The target is a thioredoxin domain-containing protein, or one domain of it: MKYLVTTLLFLLSTASTTIPNLEERPNLCNDDICVIQFNAGFNAANEVKWLNNLTDCSTATVDIMEDPSLPQDYKIVVVPTILILEDGAEVARFQANIMMSMEATQQEVQESIDEIIMSKF

The starting design is a 90-residue minibinder: NNDDNLTEEEREAKMARIEKEATELIIEKFEKLKAIPGMTKKEIEDALAERLEEIYEEFLKEISPKDWELRFRLFAFIGELGNVLVAQLN

The two are predicted to dock like this:
């Protein structure tokens, strides 16, 4: 729990800049709200399986070992990590615990998505 | 920090030392936890995870914040070792 919420706010502050290469990767995000899971093949047992159940967003799962530039572009140190992007800009981040398991739930991530949508009105 | 001035050999030697020291601390904690009478598997797992976080944060101080590759390497090393040890519990 501590890693998920506190780290999210801190990392958003440090990663507030737009990631320029994401907008040039059309297969990752088709909607203005995009949710990306970063994981690695060695950690497949801990892959978040409910990602595609999220609504009002597009979703993708990326294996960071297949493209080493992605960890650098998004400052990914922990797997799995879930990013929420709005129009290409990171607006939320959920990180696994030290045992490489995601403690954030589908509900918590969906609530974050819903809050982002609500803030547009 | 002067990590940007390290040769590849120096960079690898530094990480090998960190991984060795982290292993020693992690195994020390795991063995102490197993020796406590009455602890459940979950209690051991939770206590070990707390110690792993401490060890990870301490050794991160020795790795440049810009070196995402080494920081990820340390995370994966500690996490995998932790998972291997916990898997040995009945």
């Amino acid at each position: 729990m501590k890693y998920l919420v506190t780290t999210l706010l801190f990392l958003l502050s440090t990663a507030s800049t737009t990631i320029p290469n994401l907008e040039e990767r059309p297969n990752l995000c088709n909607d203005d709200i995009c949710v990306i899971q970063f994981n690695a093949g060695f950690n497949a047992a801990n892959e978040v399986k409910w990602l595609n159940n999220l609504t009002d967003c597009s979703t993708a799962t990326v294996d960071i070992m297949e493209d080493p530039s992605l960890p650098q572009d998004y400052k990914i140190v922990v797997v799995p990590t879930i990013l929420i992007l709005e129009d290409g800009a990171e607006v939320a981040r959920f990180q696994a615990n030290i045992m490489m398991s995601m403690e954030a739930t589908q509900q918590e991530v969906q609530e974050s998505i819903d809050e982002i949508i609500m803030s547009k009105f | 920090n002067n990590d940007d001035n390290l040769t590849e050999e120096e960079r690898e030697a530094k990480m090998a030392r960190i991984e060795k020291e982290a292993t020693e601390l992690i195994i020390e904690k795991f063995e102490k936890l197993k020796a406590i009478p009455g602890m459940t598997k979950k209690e051991i797992e939770d206590a070990l995870a707390e110690r792993l976080e401490e060890i990870y944060e301490e050794f991160l101080k020795e790795i440049s914040p810009k070196d995402w590759e080494l920081r990820f390497r340390l995370f994966a090393f500690i996490g995998e070792l932790g998972n291997v040890l916990v898997a040995q519990l009945n």

Every structure here, and every gain, loss or neutral effect, is a computational estimate rather than a measurement.

Binder helix 2 rests L52, E53 and Y56 against target I98. On binder helix 3, R71, F72 and F75 cover a hydrophobic stretch around target V77, V78 and V79, while A76 and E80 meet target F42, and N83 and V86 meet target M99. Each candidate is made from the current lead, initially this design, and substitutions always refer to the binder.

## Candidate 1

A49N/E69D/E80M changes both helices. A49 grazes target I98 and M99, E69 has no steady partner, and E80 lies against target F42 and M100. This form is predicted to perform better than the start and becomes the current lead.

The pose shifts: N49 meets target N97, D69 brushes target Q72, and M80 keeps only faint contact. An amide may suit the polar N97, though no substitution is isolated.

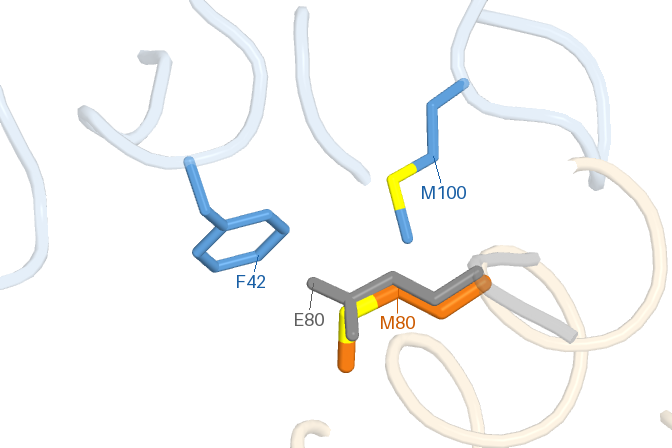
E80M beside target F42 and M100, with the old side chain gray, the new one orange and target residues blue. Only one of the repeated predictions is pictured each time, with dashes for its possible hydrogen bonds; the discussion ignores those that don't recur across predictions.

## Candidate 2

Y56L/M80Y replaces a ring resting on target I98 and a methionine skimming target F42 and M100. My read of the prediction: probably a large loss in affinity.

L56 hardly reaches target I98, and Y80 only grazes target M100. New hydrogen bonds from binder N49 to the target backbone apparently cannot offset the thinner packing.

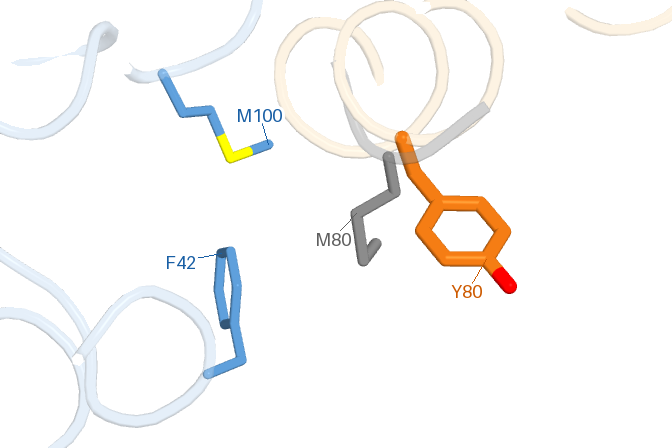
M80Y near target F42 and M100.

## Candidate 3

F72L/F75N/G82P alters helix 3, where both phenylalanines cover target V77 and V79, and G82 lies near target M99. Following these substitutions, modelled binding is sharply reduced.

No reliable pose emerges. Proline may disrupt the helix, but its effect cannot be separated from losing the rings.

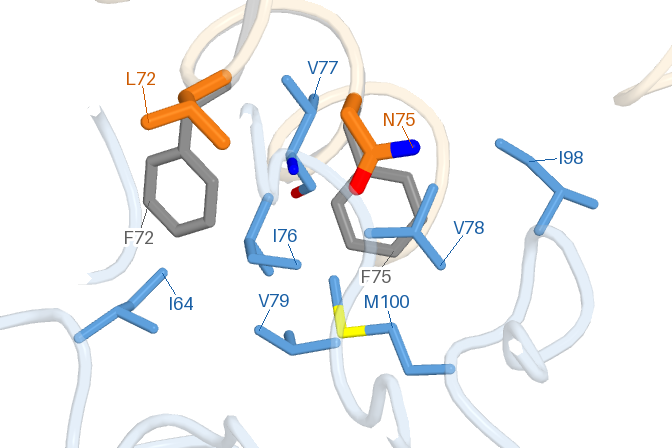
F72L/F75N laid onto the earlier pose, near target I64, V77, V79 and I98.

## Candidate 4

N49I/Y56L changes helix 2 where N49 meets target N97 and Y56 meets target I98. The computed outcome for target engagement is a large loss.

I49 reaches target I98 and M99, but L56 makes little contact and binder L52 loses target M99. Added hydrophobicity at 49 seems unable to replace the earlier fit.

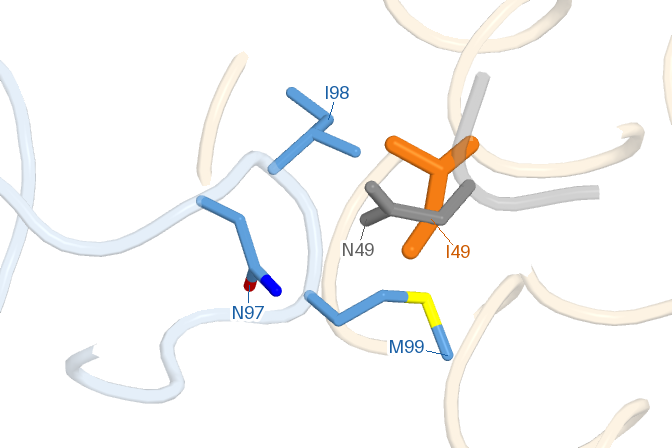
N49I beside target N97, I98 and M99.

## Candidate 5

The R71S/F75V variant shortens R71, which leans on target V77, and F75, which spans target V77, V78, V79, I98 and M100. It is predicted to be much the weaker binder.

S71 has no steady contact, and V75 retains only target I98. The likely cost is packing removed with no new interaction in return.

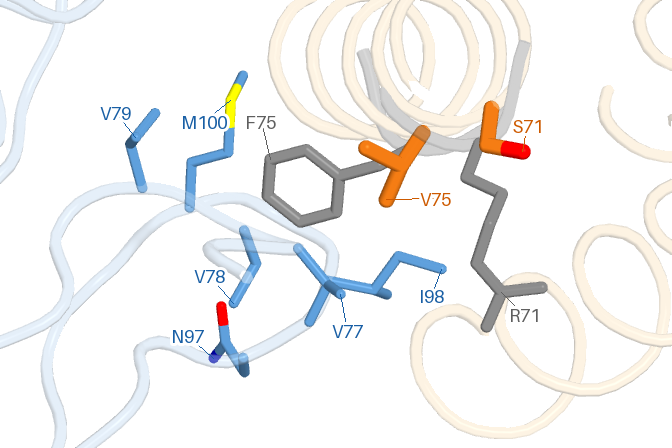
R71S/F75V facing target V77, V78, V79, I98 and M100.

## Candidate 6

Under evaluation is E53M/N83F. E53 touches target I98, and N83 hydrogen-bonds to the backbone of target M99. The result is expected to bind far more loosely than the current lead.

Its placement is uncertain. Phenylalanine cannot supply that side-chain hydrogen bond, which may contribute.

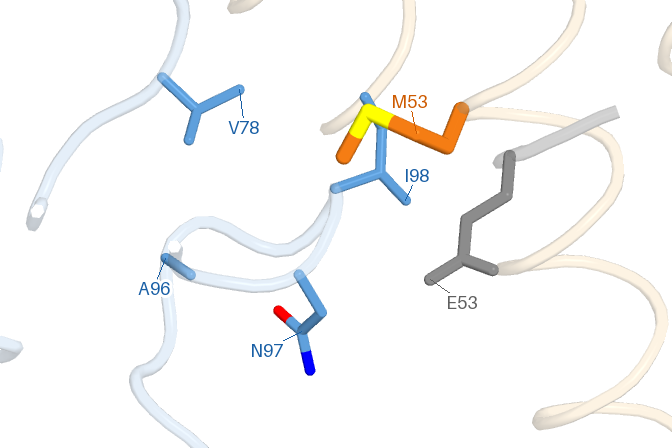
E53M near target V78, A96, N97 and I98.

## Candidate 7

N49Y/Y56L puts a ring where N49 meets target N97 and removes the one on target I98. This form is predicted to perform far worse than the current lead.

There is no dependable pose, so contacts cannot explain the drop.

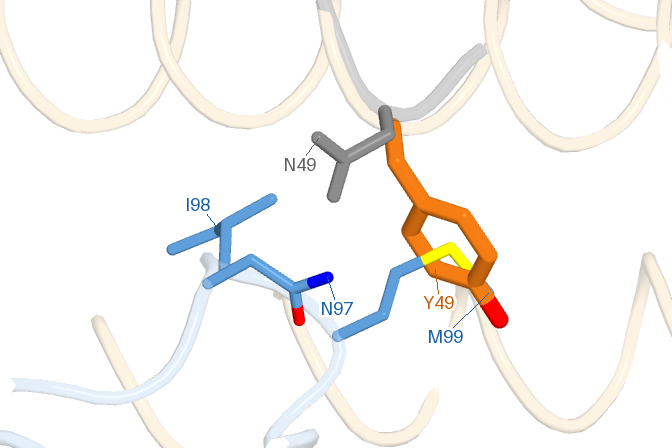
N49Y laid onto the earlier pose, beside target N97, I98 and M99.

## Candidate 8

W68Y/R71L/F72D reworks the early part of helix 3. W68 touches target I64 and Q72 and hydrogen-bonds to the backbone of target I76, while R71 and F72 share target V77. My read of the model: probably a large loss in affinity.

The binder finds no convincing placement. Aspartate is plausibly costly against such a nonpolar patch, and the tryptophan's bond may be missed too.

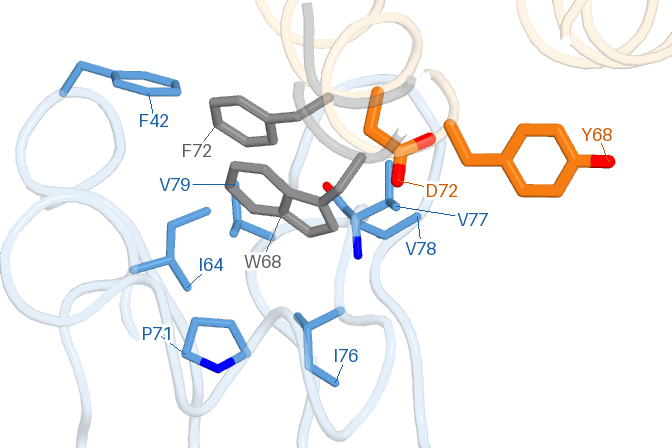
W68Y/F72D laid onto the earlier pose, near target F42, I64, I76 and V77.

## Candidate 9

E53A/F75V trims two side chains on target I98, with F75 also covering the target's valine stretch. After this change, predicted binding is greatly reduced.

A53 scarcely reaches target I98, and V75 keeps only target V78 and I98. Binder W68 also loses its bond to target I76, suggesting that the disturbance spreads along helix 3.

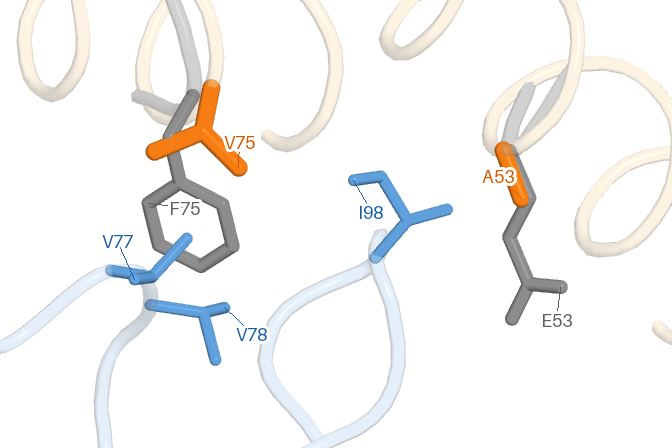
E53A/F75V at target V77, V78 and I98, with the old binder laid onto the new pose.

## Candidate 10

F72I/F75E replaces both rings over target V77 and V79. The modelled outcome for engagement is a large loss.

In a shifted pose, I72 touches target I64 and V77, and E75 lies against target V78 and M100. A carboxylate among those nonpolar groups probably sheds water without compensation.

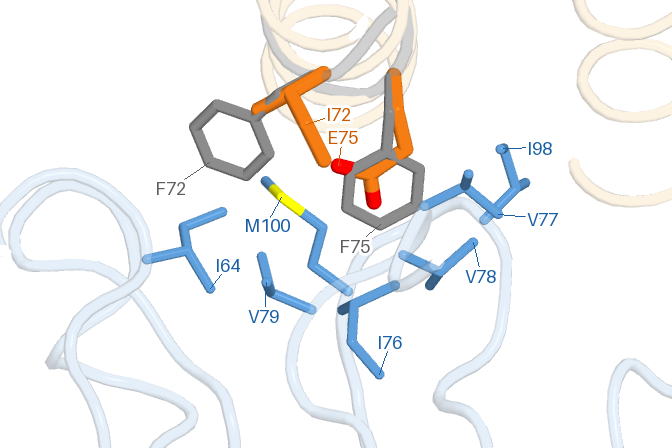
F72I/F75E near target I64, V77, V78 and M100, with the old binder laid onto the new pose.

## Candidate 11

The N49S/L52V variant shrinks N49, on target N97, and L52, on target I98 and M99. It is computed to be a far weaker binder.

The pose moves, with S49 meeting target M99 and V52 keeping only target I98. The shorter side chains may fit this target loop less closely, and valine is less comfortable in a helix.

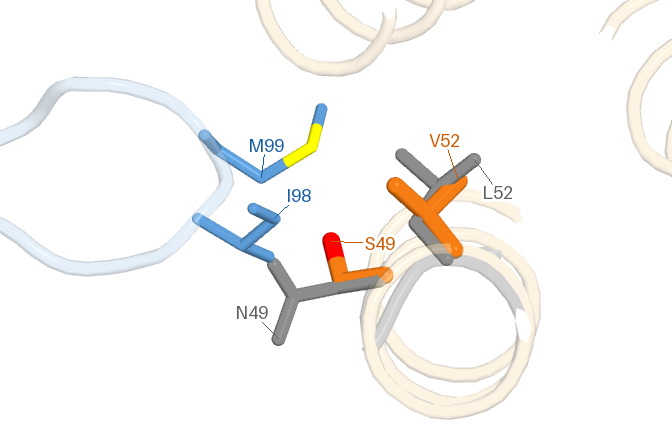
N49S/L52V at target I98 and M99, with the old binder laid onto the new pose.

## Candidate 12

Y56A/N83L removes the ring on target I98 and the amide bonded to target M99. The result is predicted to bind more loosely than the current lead.

A56 makes only glancing contact, L83 touches target M99 without a hydrogen bond, and binder W68 loses its bond to target I76. Lost packing and lost bonds may both matter.

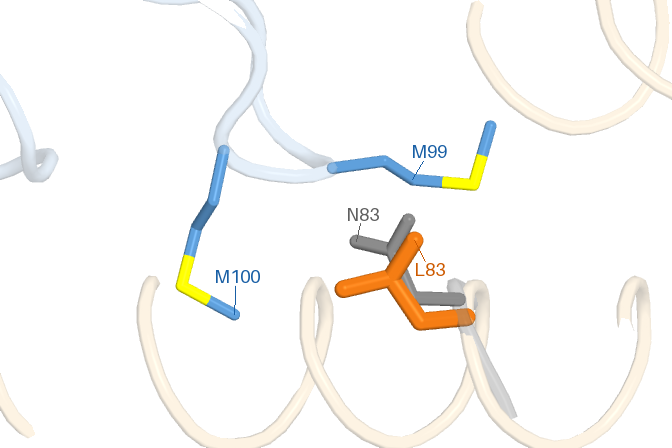
N83L near target M99 and M100, with the old binder laid onto the new pose.

## Candidate 13

R71Q/F75S replaces the arginine on target V77 and the ring bridging the target's valines to its I98 and M100. This form is predicted to perform better and becomes the current lead.

Q71 only brushes target V77, but S75 hydrogen-bonds to that residue's backbone, and binder W68 gains target P68. A small hydroxyl may repay lost packing as valine could not, although Q71 could share the credit.

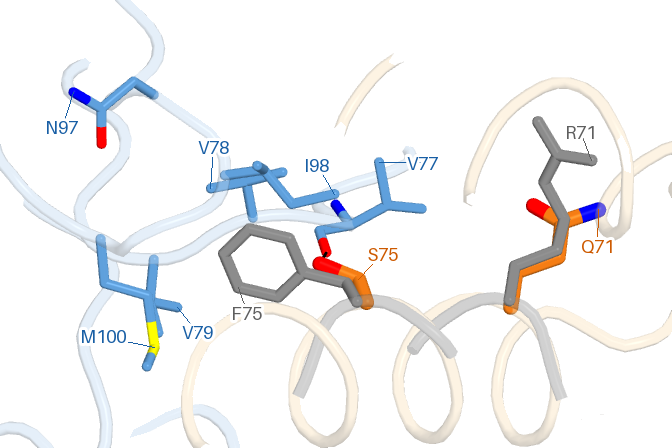
R71Q/F75S facing target V77, V78, V79, I98 and M100.

## Candidate 14

N49M/Y56L changes N49, now touching target N97 and M99, and Y56, still on target I98. My read of the prediction: probably a loss in affinity.

M49 touches all of these target residues and L56 keeps target I98, so the contacts do not explain the decline.

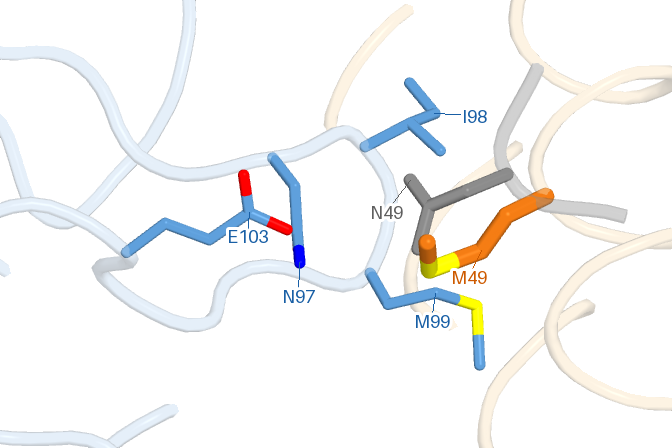
N49M beside target N97, I98, M99 and E103.

## Candidate 15

F72L/G82V alters the ring on target F42, I64, V77 and V79, and the glycine grazing target M99. With these substitutions, computed binding is sharply reduced.

No trustworthy pose results. A branched side chain at 82 might crowd target M99, but that remains a guess.

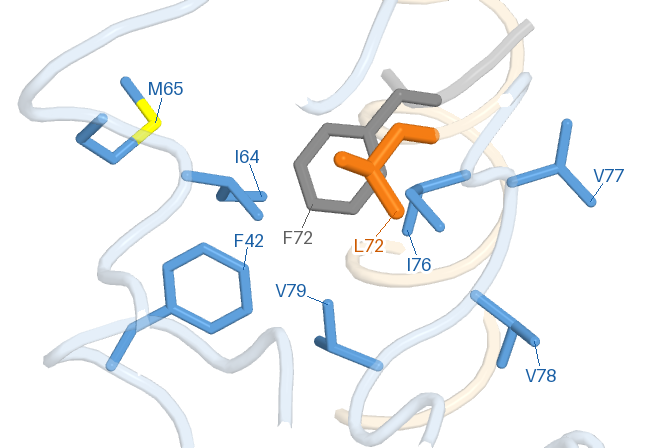
F72L near target F42, I64, V77 and V79.

## Candidate 16

F72V/V86F shrinks the ring on target F42, I64, V77 and V79 and enlarges the valine on target M99. The predicted outcome for engagement is an improvement, making this the current lead.

V72 keeps only target V77, while F86 rests on target M99, joined by binder L48. Fuller enclosure of that methionine, which pairs well with aromatic rings, may outweigh the lost contacts. Neither substitution is tested alone.

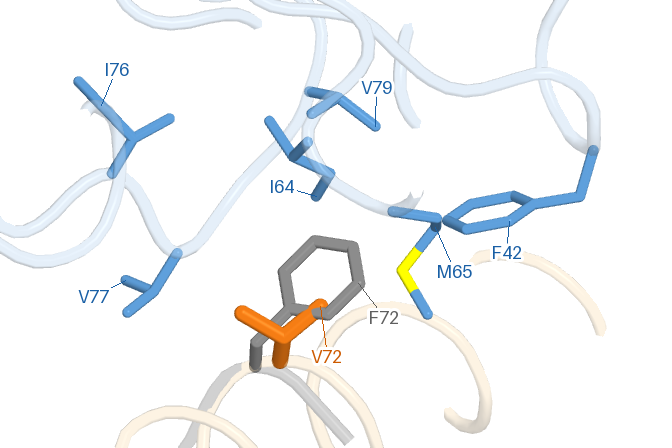
F72V near target F42, I64, V77 and V79.

## Candidate 17

The S75F/A76K/G82A variant changes the serine bonded to target V77, the alanine on target F42 and the glycine near target M99. It is predicted to be neither appreciably stronger nor weaker, so the current lead stays.

F75 regains its broad packing, K76 keeps target F42, and A82 meets target M99. The added packing may roughly balance the lost hydrogen bond.

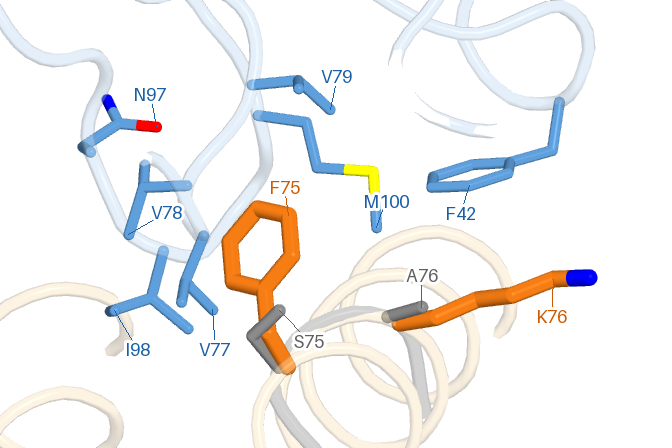
S75F/A76K near target F42, V77, I98 and M100, with the old binder laid onto the new pose.

## The resulting design

Candidate 16 is the best overall and is predicted to bind far better than the start. It carries A49N/E69D/R71Q/F72V/F75S/E80M/V86F: NNDDNLTEEEREAKMARIEKEATELIIEKFEKLKAIPGMTKKEIEDALNERLEEIYEEFLKEISPKDWDLQVRLSAFIGMLGNVLFAQLN

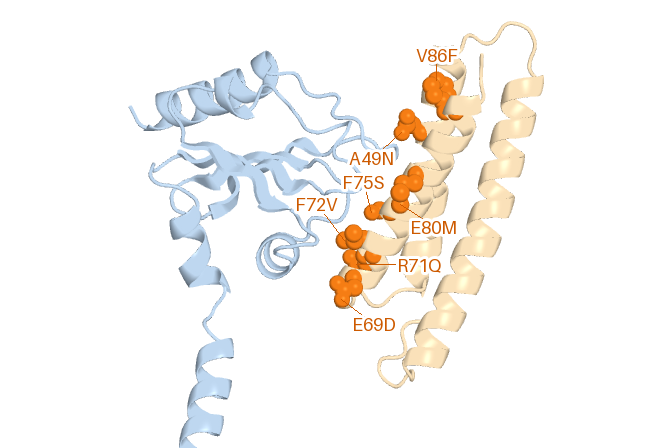
The final complex, with the target pale blue, the binder pale orange and side chains that differ from the start as orange spheres.

The predictions favor hydrophobic cover for the target's loops, combined with hydrogen bonds to their backbone. Around target I98 and M99, binder L48, L52, Y56 and F86 provide the cover, while the amides of N49 and N83 bond to target M99. Every candidate replacing Y56, N49 or N83 fares worse, though each also carries another substitution.

At target I76 and V77, they favor W68 and S75 as backbone partners, with Q71 and V72 packing alongside and A76 on target F42. Bulk is not essential here: in the right company, binder position 72 accepts valine or phenylalanine, and 75 accepts a bonding serine or a broadly packing phenylalanine.

On the evidence of combined substitutions, the predictions disfavor acidic residues at binder positions 72 and 75, valine at 75, shortened side chains along the contact face of helix 2, and proline or valine at 82.